The target is a bacterial glyoxalase/bleomycin resistance protein/dioxygenase.

Target sequence: MKVLRIVANIETADPLAAKVFYQDILGLDILMDHGWISTFGSNQSMPVQVSFASEGGSGTPVPGLSIEVDDVDEVFVAMSSSAFEVIYGPADETWGVRRFYVRDPFGTVVNILSHRPGDQKSSRSGTVARRRPSLQRR

Starting antibody Fv, numbered sequentially along each chain: VH: EVQLVESGGGLVQPGRSLKLSCLASGSSLSDLYMKWIRQAPGKGLEWVASISGSLGRPYYADTVKGRFTISRDNARNTLYLQMTSLRSEDTALYYCAAIDLRSPYGQIDFWGPGTVVTVSS VL: EIVLTQSPTTMAASPGEKVTLNCLASSSIAYITWYQQKSGASPKLWIYGNSKLASGVPNRFSGSGSGTSYSLAISSMEAEDVATYYCLHSKGSGLLTFGAGTKLELK

The predicted pose of the binder on its target:
């Protein structure tokens, strides 16, 4: 048995209120629209995953959703220009991402992030990787 | 106070190359979204290229794609525009400009005085 | 893609007249920004967030609008207000949209 897909559901009385945030700014396509439900997505591939967190990091709350983009600063400018509420950041985090939190049209706190190219060298130099291989917890 | 100062403009023949520089002071480039904007004599403002100060991802106007390269050196706090295959239509005053990523609304907060590029045979 | 249409293209006003410059967006946007450019100078941030005056901007200037229709107004024209005024909207992915500008002249 394999888990093939995990999809988040956000409750709203008006699914098409998602369009400015998720389609116009984030560039997701409407894949399905039945009036009572709309699904937005892209053709990008990723491993099927879900995260569980006790904190958001850097003193922040746990976000309801994390969305990785290729340019978090472009998304920040677009969200600010569209009057969406920025809650945290933009900030460079010690674990190698640049991110900000923004509230979507439904009140969901969304963590928008990009991986920083320079911090990959620190992560790949072995300080974090040599301390973190769970294969070596013996 | 953030200040932007361009340099490297000049008179060049069509088909030649030129590299513009913009020195920023009063802020790190990582807090800025950098842009090149140009203005042909007697004309309006035209966006040319953009680069995130932190991520370094470039964007280009269709009129310059494949000919111009935007880059930055955060250690020197300097933005660059490498221009190749220059055309007479590229004749303009070139502005270095920035959006402050710490302020809302998405406006350009800072402009340099500009550097003149003239492409003429 | 969002297009900003500024009107009129050119306007002349006598000292003391009320001036209104318009910026029409092709689709609804939340914020526009106004820039003043005097002859021989770089553009200056003038009005941001639709209605907020930049530092050093005289109180005779105001900004208004929502949706697709935005305006810059001068309650009483002065000679120092002679300039070209540009509206701007910034959309992510490097997409900056400038209006073509309105040239304001003294009668």
């Amino acid at each position: 048995m394999k888990v093939l897909r995990i999809v988040a559901n956000i409750e709203t009385a008006d699914p098409l209120a998602a369009k400015v945030f998720y389609q116009d700014i984030l560039g997701l396509d409407i894949l399905m629209d039945h009036g009572w439900i709309s699904t937005f997505g892209s053709n990008q591939s990723m491993p099927v995953q879900v995260s569980f967190a006790s904190e958001g990091g850097s003193g922040t709350p746990v976000p309801g959703l994390s969305i990785e983009v290729d340019d978090v600063d472009e998304v920040f400018v677009a969200m600010s220009s569209s009057a969406f509420e920025v809650i945290y950041g933009p900030a460079d985090e010690t674990w190698g991402v640049r991110r900000f939190y923004v509230r979507d049209p439904f009140g969901t706190v969304v963590n928008i992030l990009s991986h920083r190219p320079g911090d990959q060298k620190s992560s790949r130099s072995g300080t974090v990787a040599r301390r973190r291989p769970s294969l070596q917890r013996r | 106070e953030v200040q932007l100062v361009e340099s490297g403009g000049g008179l060049v023949q069509p088909g030649r190359s030129l590299k513009l520089s913009c020195l920023a002071s009063g802020s790190s480039l990582s807090d800025l979204y950098m842009k090149w904007i140009r203005q042909a004599p007697g004309k309006g403002l035209e966006w040319v290229a953009s680069i995130s100060g932190s991520l370094g991802r470039p964007y280009y106007a269709d009129t310059v794609k494949g000919r111009f390269t935007i880059s930055r050196d955060n250690a020197r706090n300097t933005l660059y525009l490498q221009m190749t295959s220059l055309r007479s239509e590229d004749t303009a005053l070139y502005y270095c400009a920035a959006i402050d990523l710490r302020s809302p609304y998405g406006q350009i907060d800072f402009w340099g005085p500009g550097t003149v590029v003239t492409v003429s045979s | 893609e969002i297009v900003l249409t500024q009107s009129p293209t050119t306007m002349a006003a006598s000292p003391g007249e009320k001036v209104t410059l318009n910026c029409l967006a092709s689709s609804s946007i939340a914020y526009i920004t106004w820039y003043q450019q005097k002859s021989g100078a770089s553009p200056k941030l003038w009005i941001y967030g639709n209605s907020k005056l930049a530092s050093g901007v005289p109180n005779r200037f105001s900004g208004s609008g929502s949706g697709t229709s935005y305006s810059l107004a001068i309650s009483s024209m002065e000679a120092e207000d002679v300039a070209t005024y540009y509206c701007l909207h910034s959309k992510g992915s490097g997409l900056l949209t400038f209006g073509a500008g309105t040239k304001l002249e003294l009668k």

Every structure and outcome described here is a computed prediction, and none rests on a binding measurement.

## Variant 1

VH L55I + L101G comes out far behind the starting design in the prediction. Originally, VH L55 lies against target D71, V72, S114 and R116, while VH L101 covers target D73 and F76. The variant cannot be placed reliably. Glycine removes the side chain that covers the target's phenylalanine, a plausible cost, but the two swaps are not separated here.

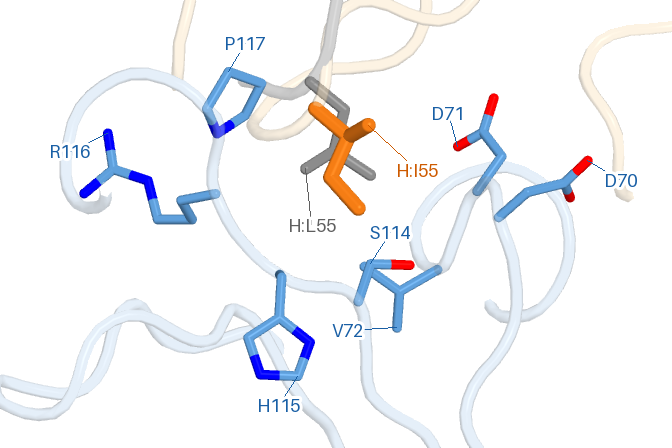
VH L55I overlaid on the earlier pose, with the old side chain in gray, the new in orange, and target residues including D71, V72, S114 and R116 in blue. Each close-up shows one of several predicted models, with close polar atoms joined by dashes; the discussion ignores those that don't recur across predictions.

## Variant 2

VH L101Y + Y105F is predicted to destabilize the complex severely. The first swap puts a bulky ring where leucine meets target D73 and F76; the second removes a hydroxyl from a residue that only grazes target S80 and S81. Crowding at VH 101 is possible, although no dependable pose emerges to show it.

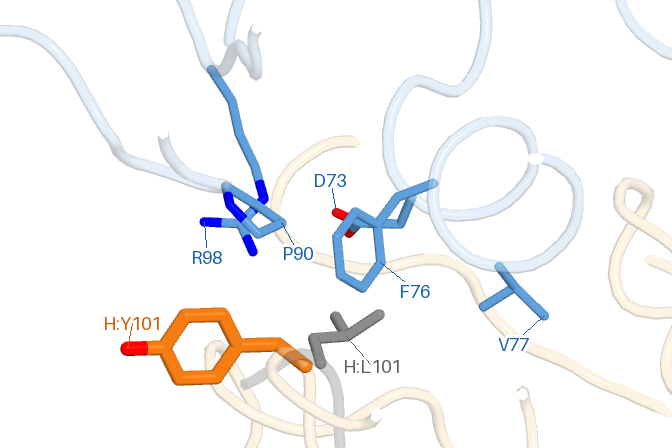
VH L101Y overlaid on the earlier pose, near target D73, F76 and V77.

## Variant 3

VH Y33K + VH R57Y + VL G92Y falls far behind in the prediction. In the running best, VH Y33 rests on target D73 and hydrogen-bonds to target E74, VH R57 forms a salt bridge with target D70, and VL G92 skims target E74 and A78. With all three changed and the binding mode uncertain, no single swap can be blamed.

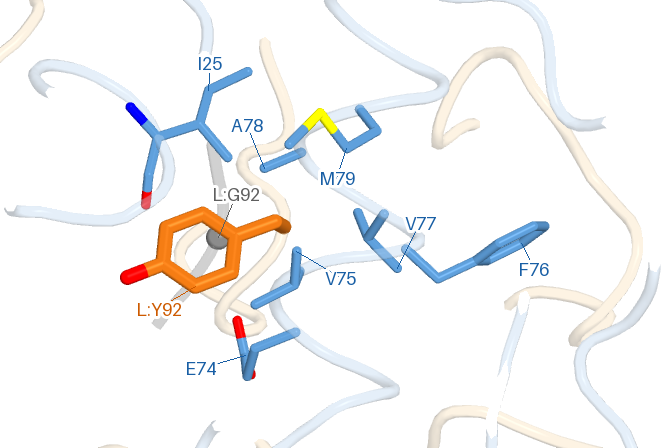
VL G92Y overlaid on the earlier pose, near target I25, E74 and A78.

## Variant 4

With VL H89Y + G94V, the predicted complex is much less stable. VL H89 makes only marginal contact with target S81, whereas the backbone of VL G94 hydrogen-bonds to target E74. Branched valine may disfavor the loop shape behind that bond, but the variant's geometry is unresolved.

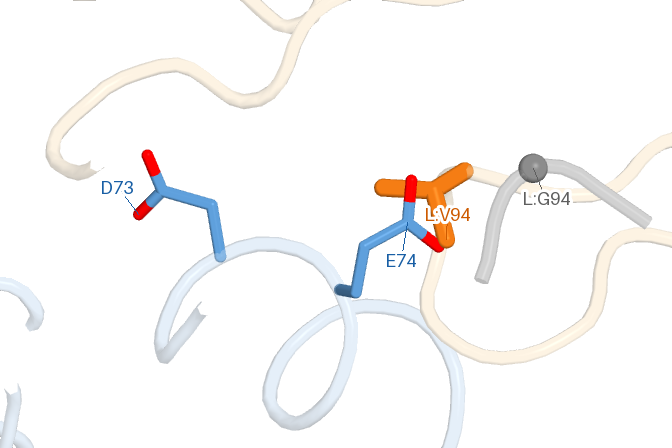
VL G94V overlaid on the earlier pose, beside target D73 and E74.

## Variant 5

VH R57Y alone comes out far behind in the prediction, with no trustworthy pose. Arginine lies along target D70 and D71 and pairs with the charge of the former, which neutral tyrosine cannot do. In this sequence background, the salt bridge appears to be important.

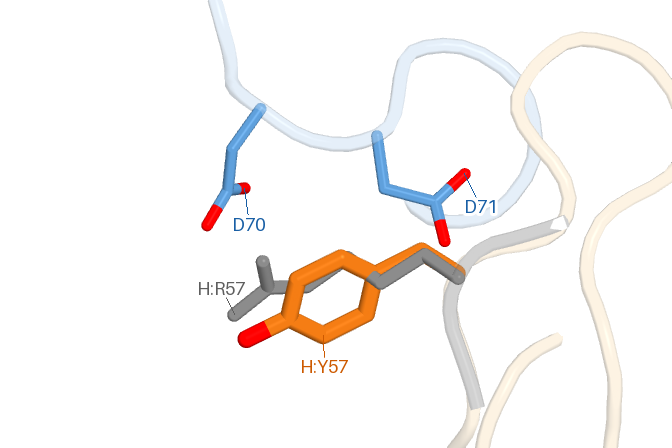
VH R57Y overlaid on the earlier pose, beside target D70 and D71.

## Variant 6

VH L55I alone is predicted to stabilize the complex and becomes the running best. Isoleucine keeps the contacts with target D71 and V72 and reaches target R98 in place of S114 and R116. Branching closer to the backbone may suit this surface better. The result also implicates VH L101G in the loss seen in variant 1.

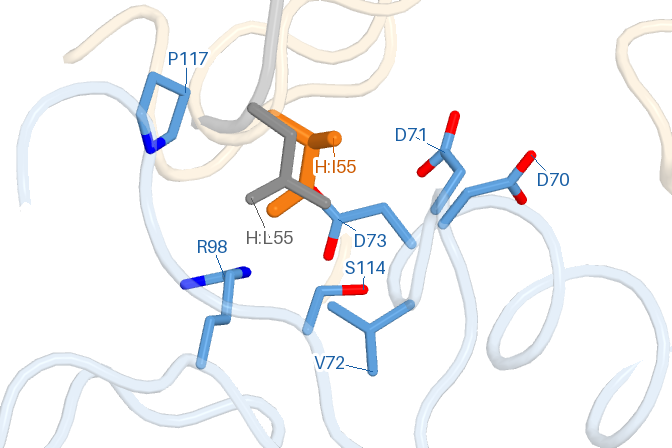
VH L55I among target D71, V72, R98 and S114.

## Variant 7

VL G92V comes out level with the running best in the prediction and is not kept. Glycine only brushes target E74 and A78, while valine settles against target I25 and A78. There seems to be room for a small hydrophobic side chain, but the added contact brings no evident benefit.

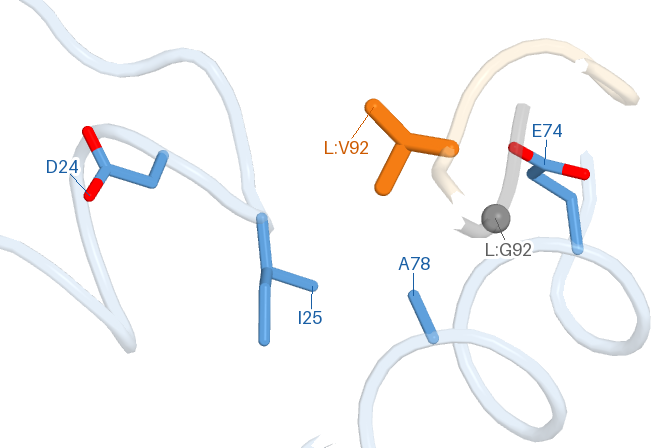
VL G92V near target I25, E74 and A78.

## Variant 8

VH I55L + VL G94K is predicted to destabilize the complex. The restored leucine exchanges target V72 for S114 and R116, and VL K94 loses the backbone hydrogen bond to target E74. Elsewhere, VH S52 leaves target D73, and VH R57 trades its salt bridge for a hydrogen bond to the backbone of target D70. Undoing the earlier gain probably contributes, so the lysine's share is unclear.

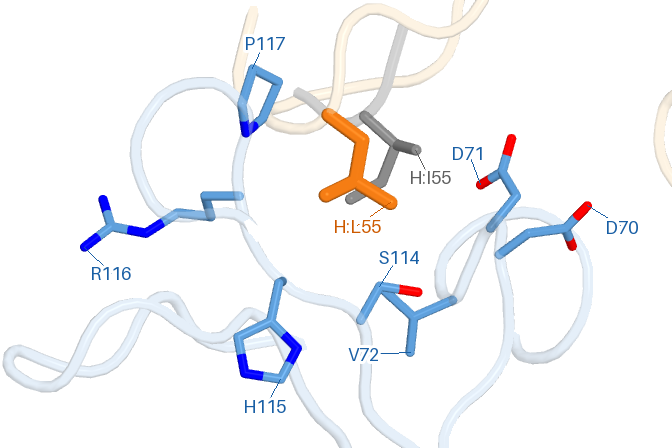
VH I55L among target D71, V72, S114 and R116.

## Variant 9

The prediction puts VH Y33P + VH Y105V + VL Y31K far behind. Beforehand, VH Y33 engages target D73 and E74, VL Y31 lies on target S81 and A83, and VH Y105 sits at the fringe. Losing these aromatic surfaces could explain the result, as could distortion by proline; no reliable pose is available to decide.

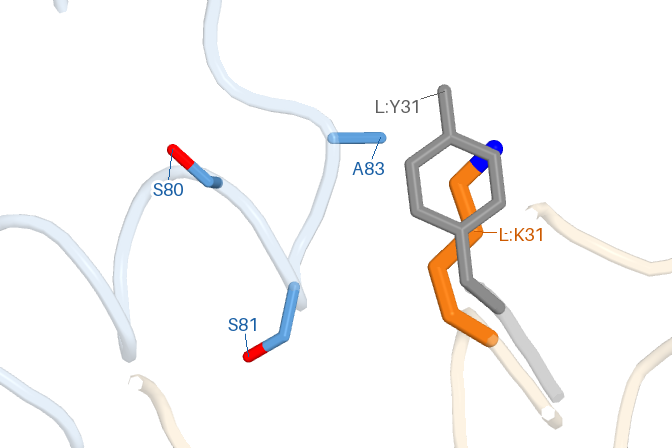
VL Y31K overlaid on the earlier pose, near target S80, S81 and A83.

## Variant 10

VH L101F + VL S90G is predicted to destabilize the complex greatly, leaving its arrangement uncertain. Phenylalanine replaces the leucine on target D73 and F76, and glycine may loosen the backbone that hydrogen-bonds to target S81. Glycine, tyrosine and phenylalanine at VH 101 all accompany large losses, suggesting a preference for leucine, although none is tested alone.

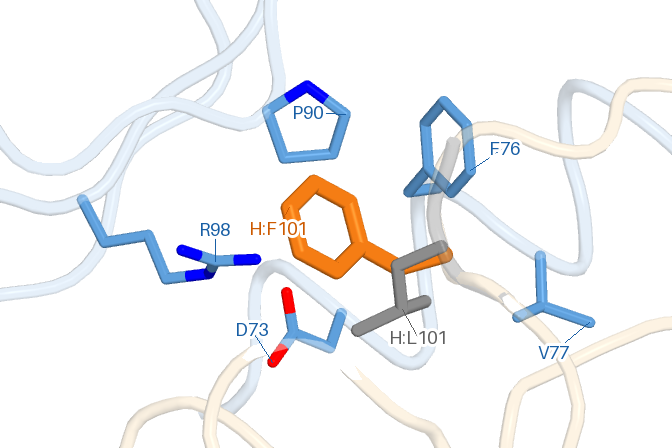
VH L101F overlaid on the earlier pose, near target D73, F76 and V77.

## Variant 11

VH I55Y + Y59R comes out behind in the prediction. VH Y55 extends across target S114 to P117 and hydrogen-bonds to the backbone of target S114. VH R59 gains a salt bridge to target E74 but gives up tyrosine's packing and hydrogen bond at target D71. Other contacts rearrange, with VH S52 moving from target D73 to D71 and VL Y31 leaving target A83. The new interactions apparently fail to repay those displaced.

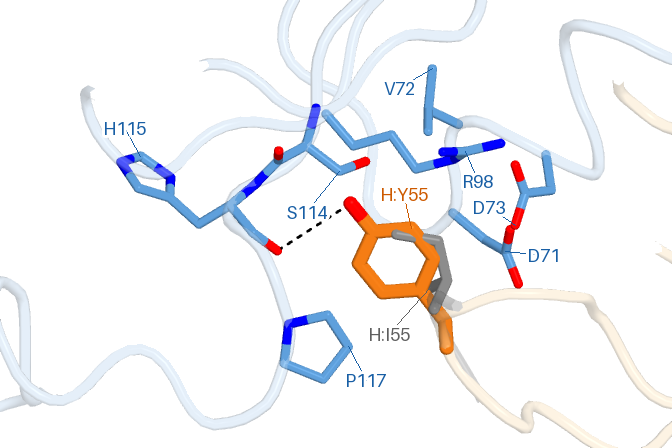
VH I55Y among target D71, V72, R98, S114, H115 and P117.

## Variant 12

A large predicted destabilization follows VH R57D. The swap replaces the positive partner of target D70 with a negative charge, beside an equally acidic target D71. Repulsion is the likely explanation, though the variant has no well-defined pose.

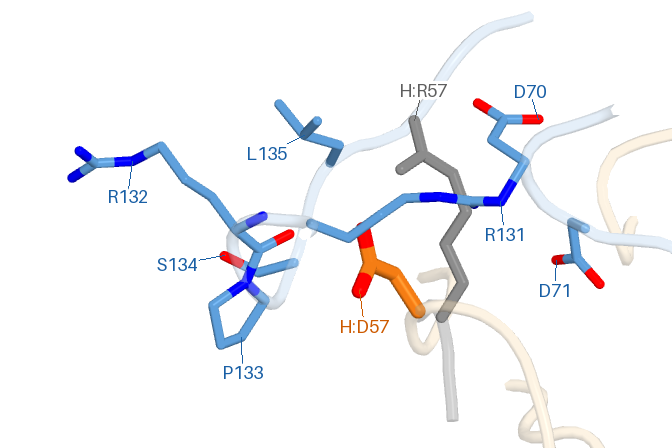
VH R57D with target D70, D71 and R131 to L135.

## Variant 13

VH S52R + I55Q lands far behind in the prediction. The small VH S52 hydrogen-bonds to target D73, and VH I55 presents a nonpolar surface to target D71, V72 and R98. Arginine may be too large, or glutamine too polar, but the modelled complex is too uncertain to distinguish these causes.

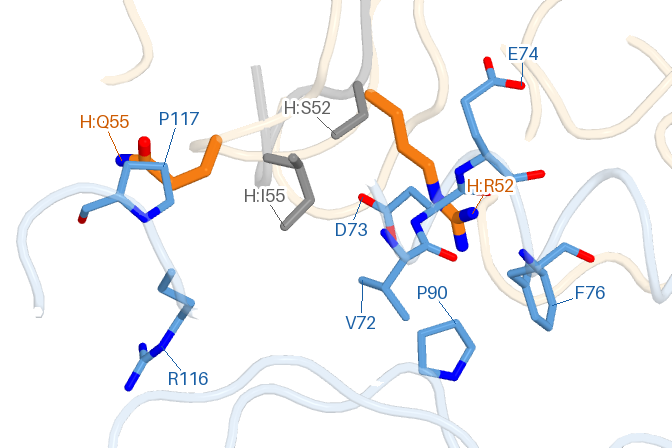
VH S52R + I55Q overlaid on the earlier pose, near target V72, D73 and R116.

## Variant 14

VL K91V + S93K comes out ahead in the prediction, and both swaps are carried forward. VL 91 goes from no consistent contact to a light touch on target E74, while VL K93 retains serine's backbone hydrogen bond to that residue. These contacts do not explain the gain. Moving the positive charge along the loop may better complement the acidic surface.

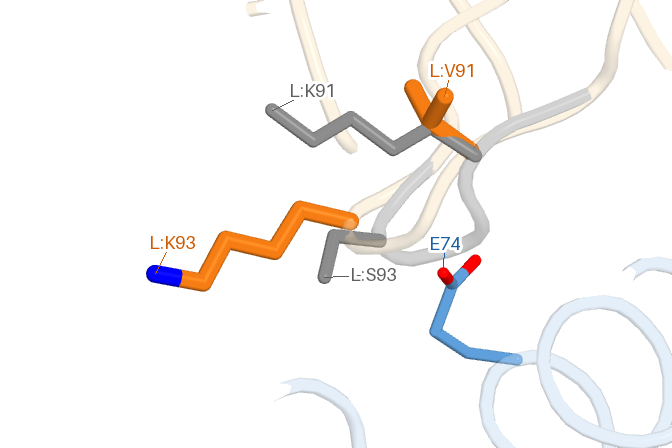
VL K91V + S93K beside target E74.

## Variant 15

VH R57Y + I99V + P104T is predicted to stabilize the complex, and all three swaps join the running best. VH Y57 lacks the salt bridge but still lies on target D70 and D71, and its backbone hydrogen-bonds to the latter. VH V99 largely withdraws from target V77, while VH T104 meets target F76, where proline has no stable contact.

Nearby, VH I55 adds target S114 and R116, VH S52 shifts its hydrogen bond from target D73 to D71, and VH Y59 loses its bond to target D71. Since VH R57Y alone is so costly in variant 5, its acceptance here presumably depends on the accompanying or previously retained swaps.

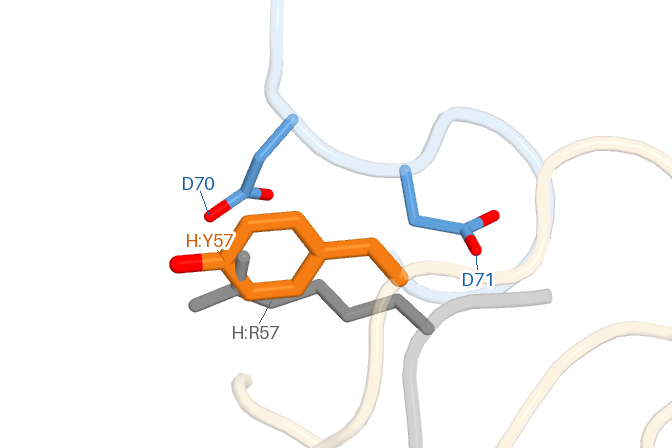
VH R57Y beside target D70 and D71.

## Variant 16

VL G92V + K93S drops far behind in the prediction, and the antibody docks differently. VL V92 now meets target A83 and E85 and pairs backbone to backbone with target V86. VL S93 rests on target S80 and V86 instead of bonding to target E74. Valine's neutrality in variant 7 casts suspicion on the loss of lysine.

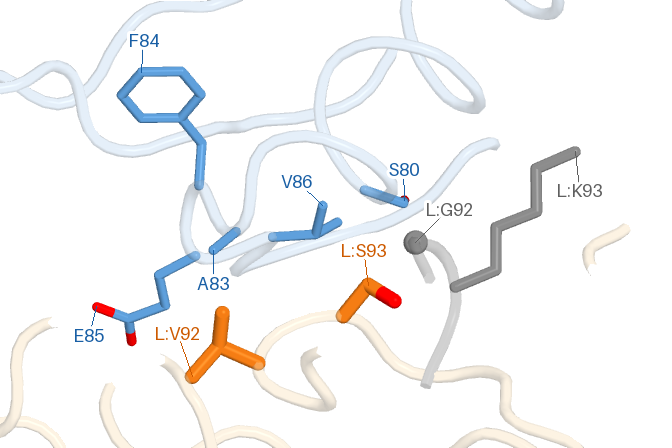
VL G92V + K93S near target S80, A83, E85 and V86, with the old binder overlaid on the new pose.

## Variant 17

VL K93S alone is predicted to destabilize the complex sharply. The pose again changes, and the backbone hydrogen bond to target E74 gives way to a faint contact with target A83. Lysine may help orient the loop toward the acidic patch. Serine supports the same bond in earlier designs, so this dependence seems specific to the present background.

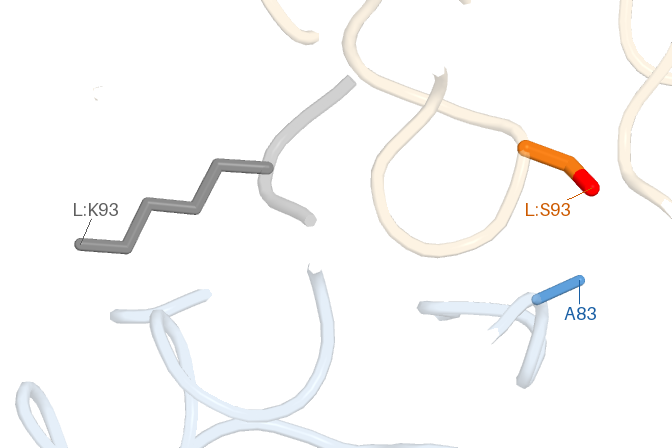
VL K93S near target A83, with the old binder overlaid on the new pose.

## The final design and the target's preferences

The best design overall is variant 15, which comes out far ahead of the start in the prediction and has a confidently modelled interface. It carries VH L55I + R57Y + I99V + P104T and VL K91V + S93K.

Final sequence: VH: EVQLVESGGGLVQPGRSLKLSCLASGSSLSDLYMKWIRQAPGKGLEWVASISGSIGYPYYADTVKGRFTISRDNARNTLYLQMTSLRSEDTALYYCAAVDLRSTYGQIDFWGPGTVVTVSS VL: EIVLTQSPTTMAASPGEKVTLNCLASSSIAYITWYQQKSGASPKLWIYGNSKLASGVPNRFSGSGSGTSYSLAISSMEAEDVATYYCLHSVGKGLLTFGAGTKLELK

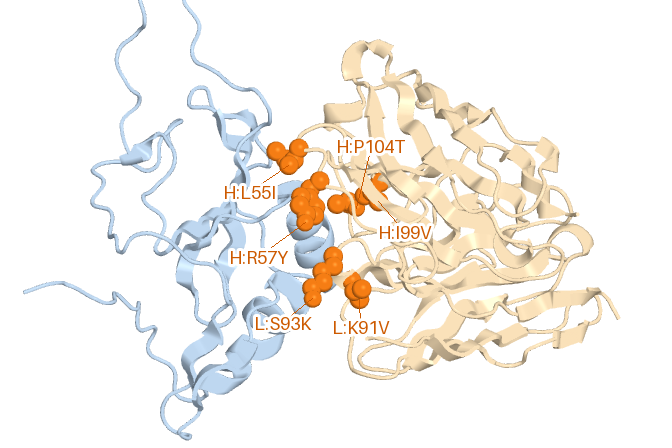
The whole final complex, with the target in pale blue, the binder in pale orange and side chains that differ from the start as orange spheres.

The predictions favor a binder that meets the target's acidic D70, D71, D73 and E74 with close packing and hydrogen bonds. Tyrosines at VH 33, 57 and 59 and a small serine at VH 52 supply these, together with the backbones of VL K93 and G94. Isoleucine is the preferred residue tried at VH 55, against target V72 and R98. Leucine at VH 101 and threonine at VH 104 cover target F76, while VL Y31 and the backbone of VL S90 hold target S81.

The predictions argue against a negative charge at VH 57 and against returning VL K93 to serine in the final background. Replacing VH Y33, VH L101 or VL G94 also looks unfavorable, although that evidence comes only from combined swaps. Extra contacts alone are a poor guide, and tyrosine at VH 57 is favored only in the company of other changes.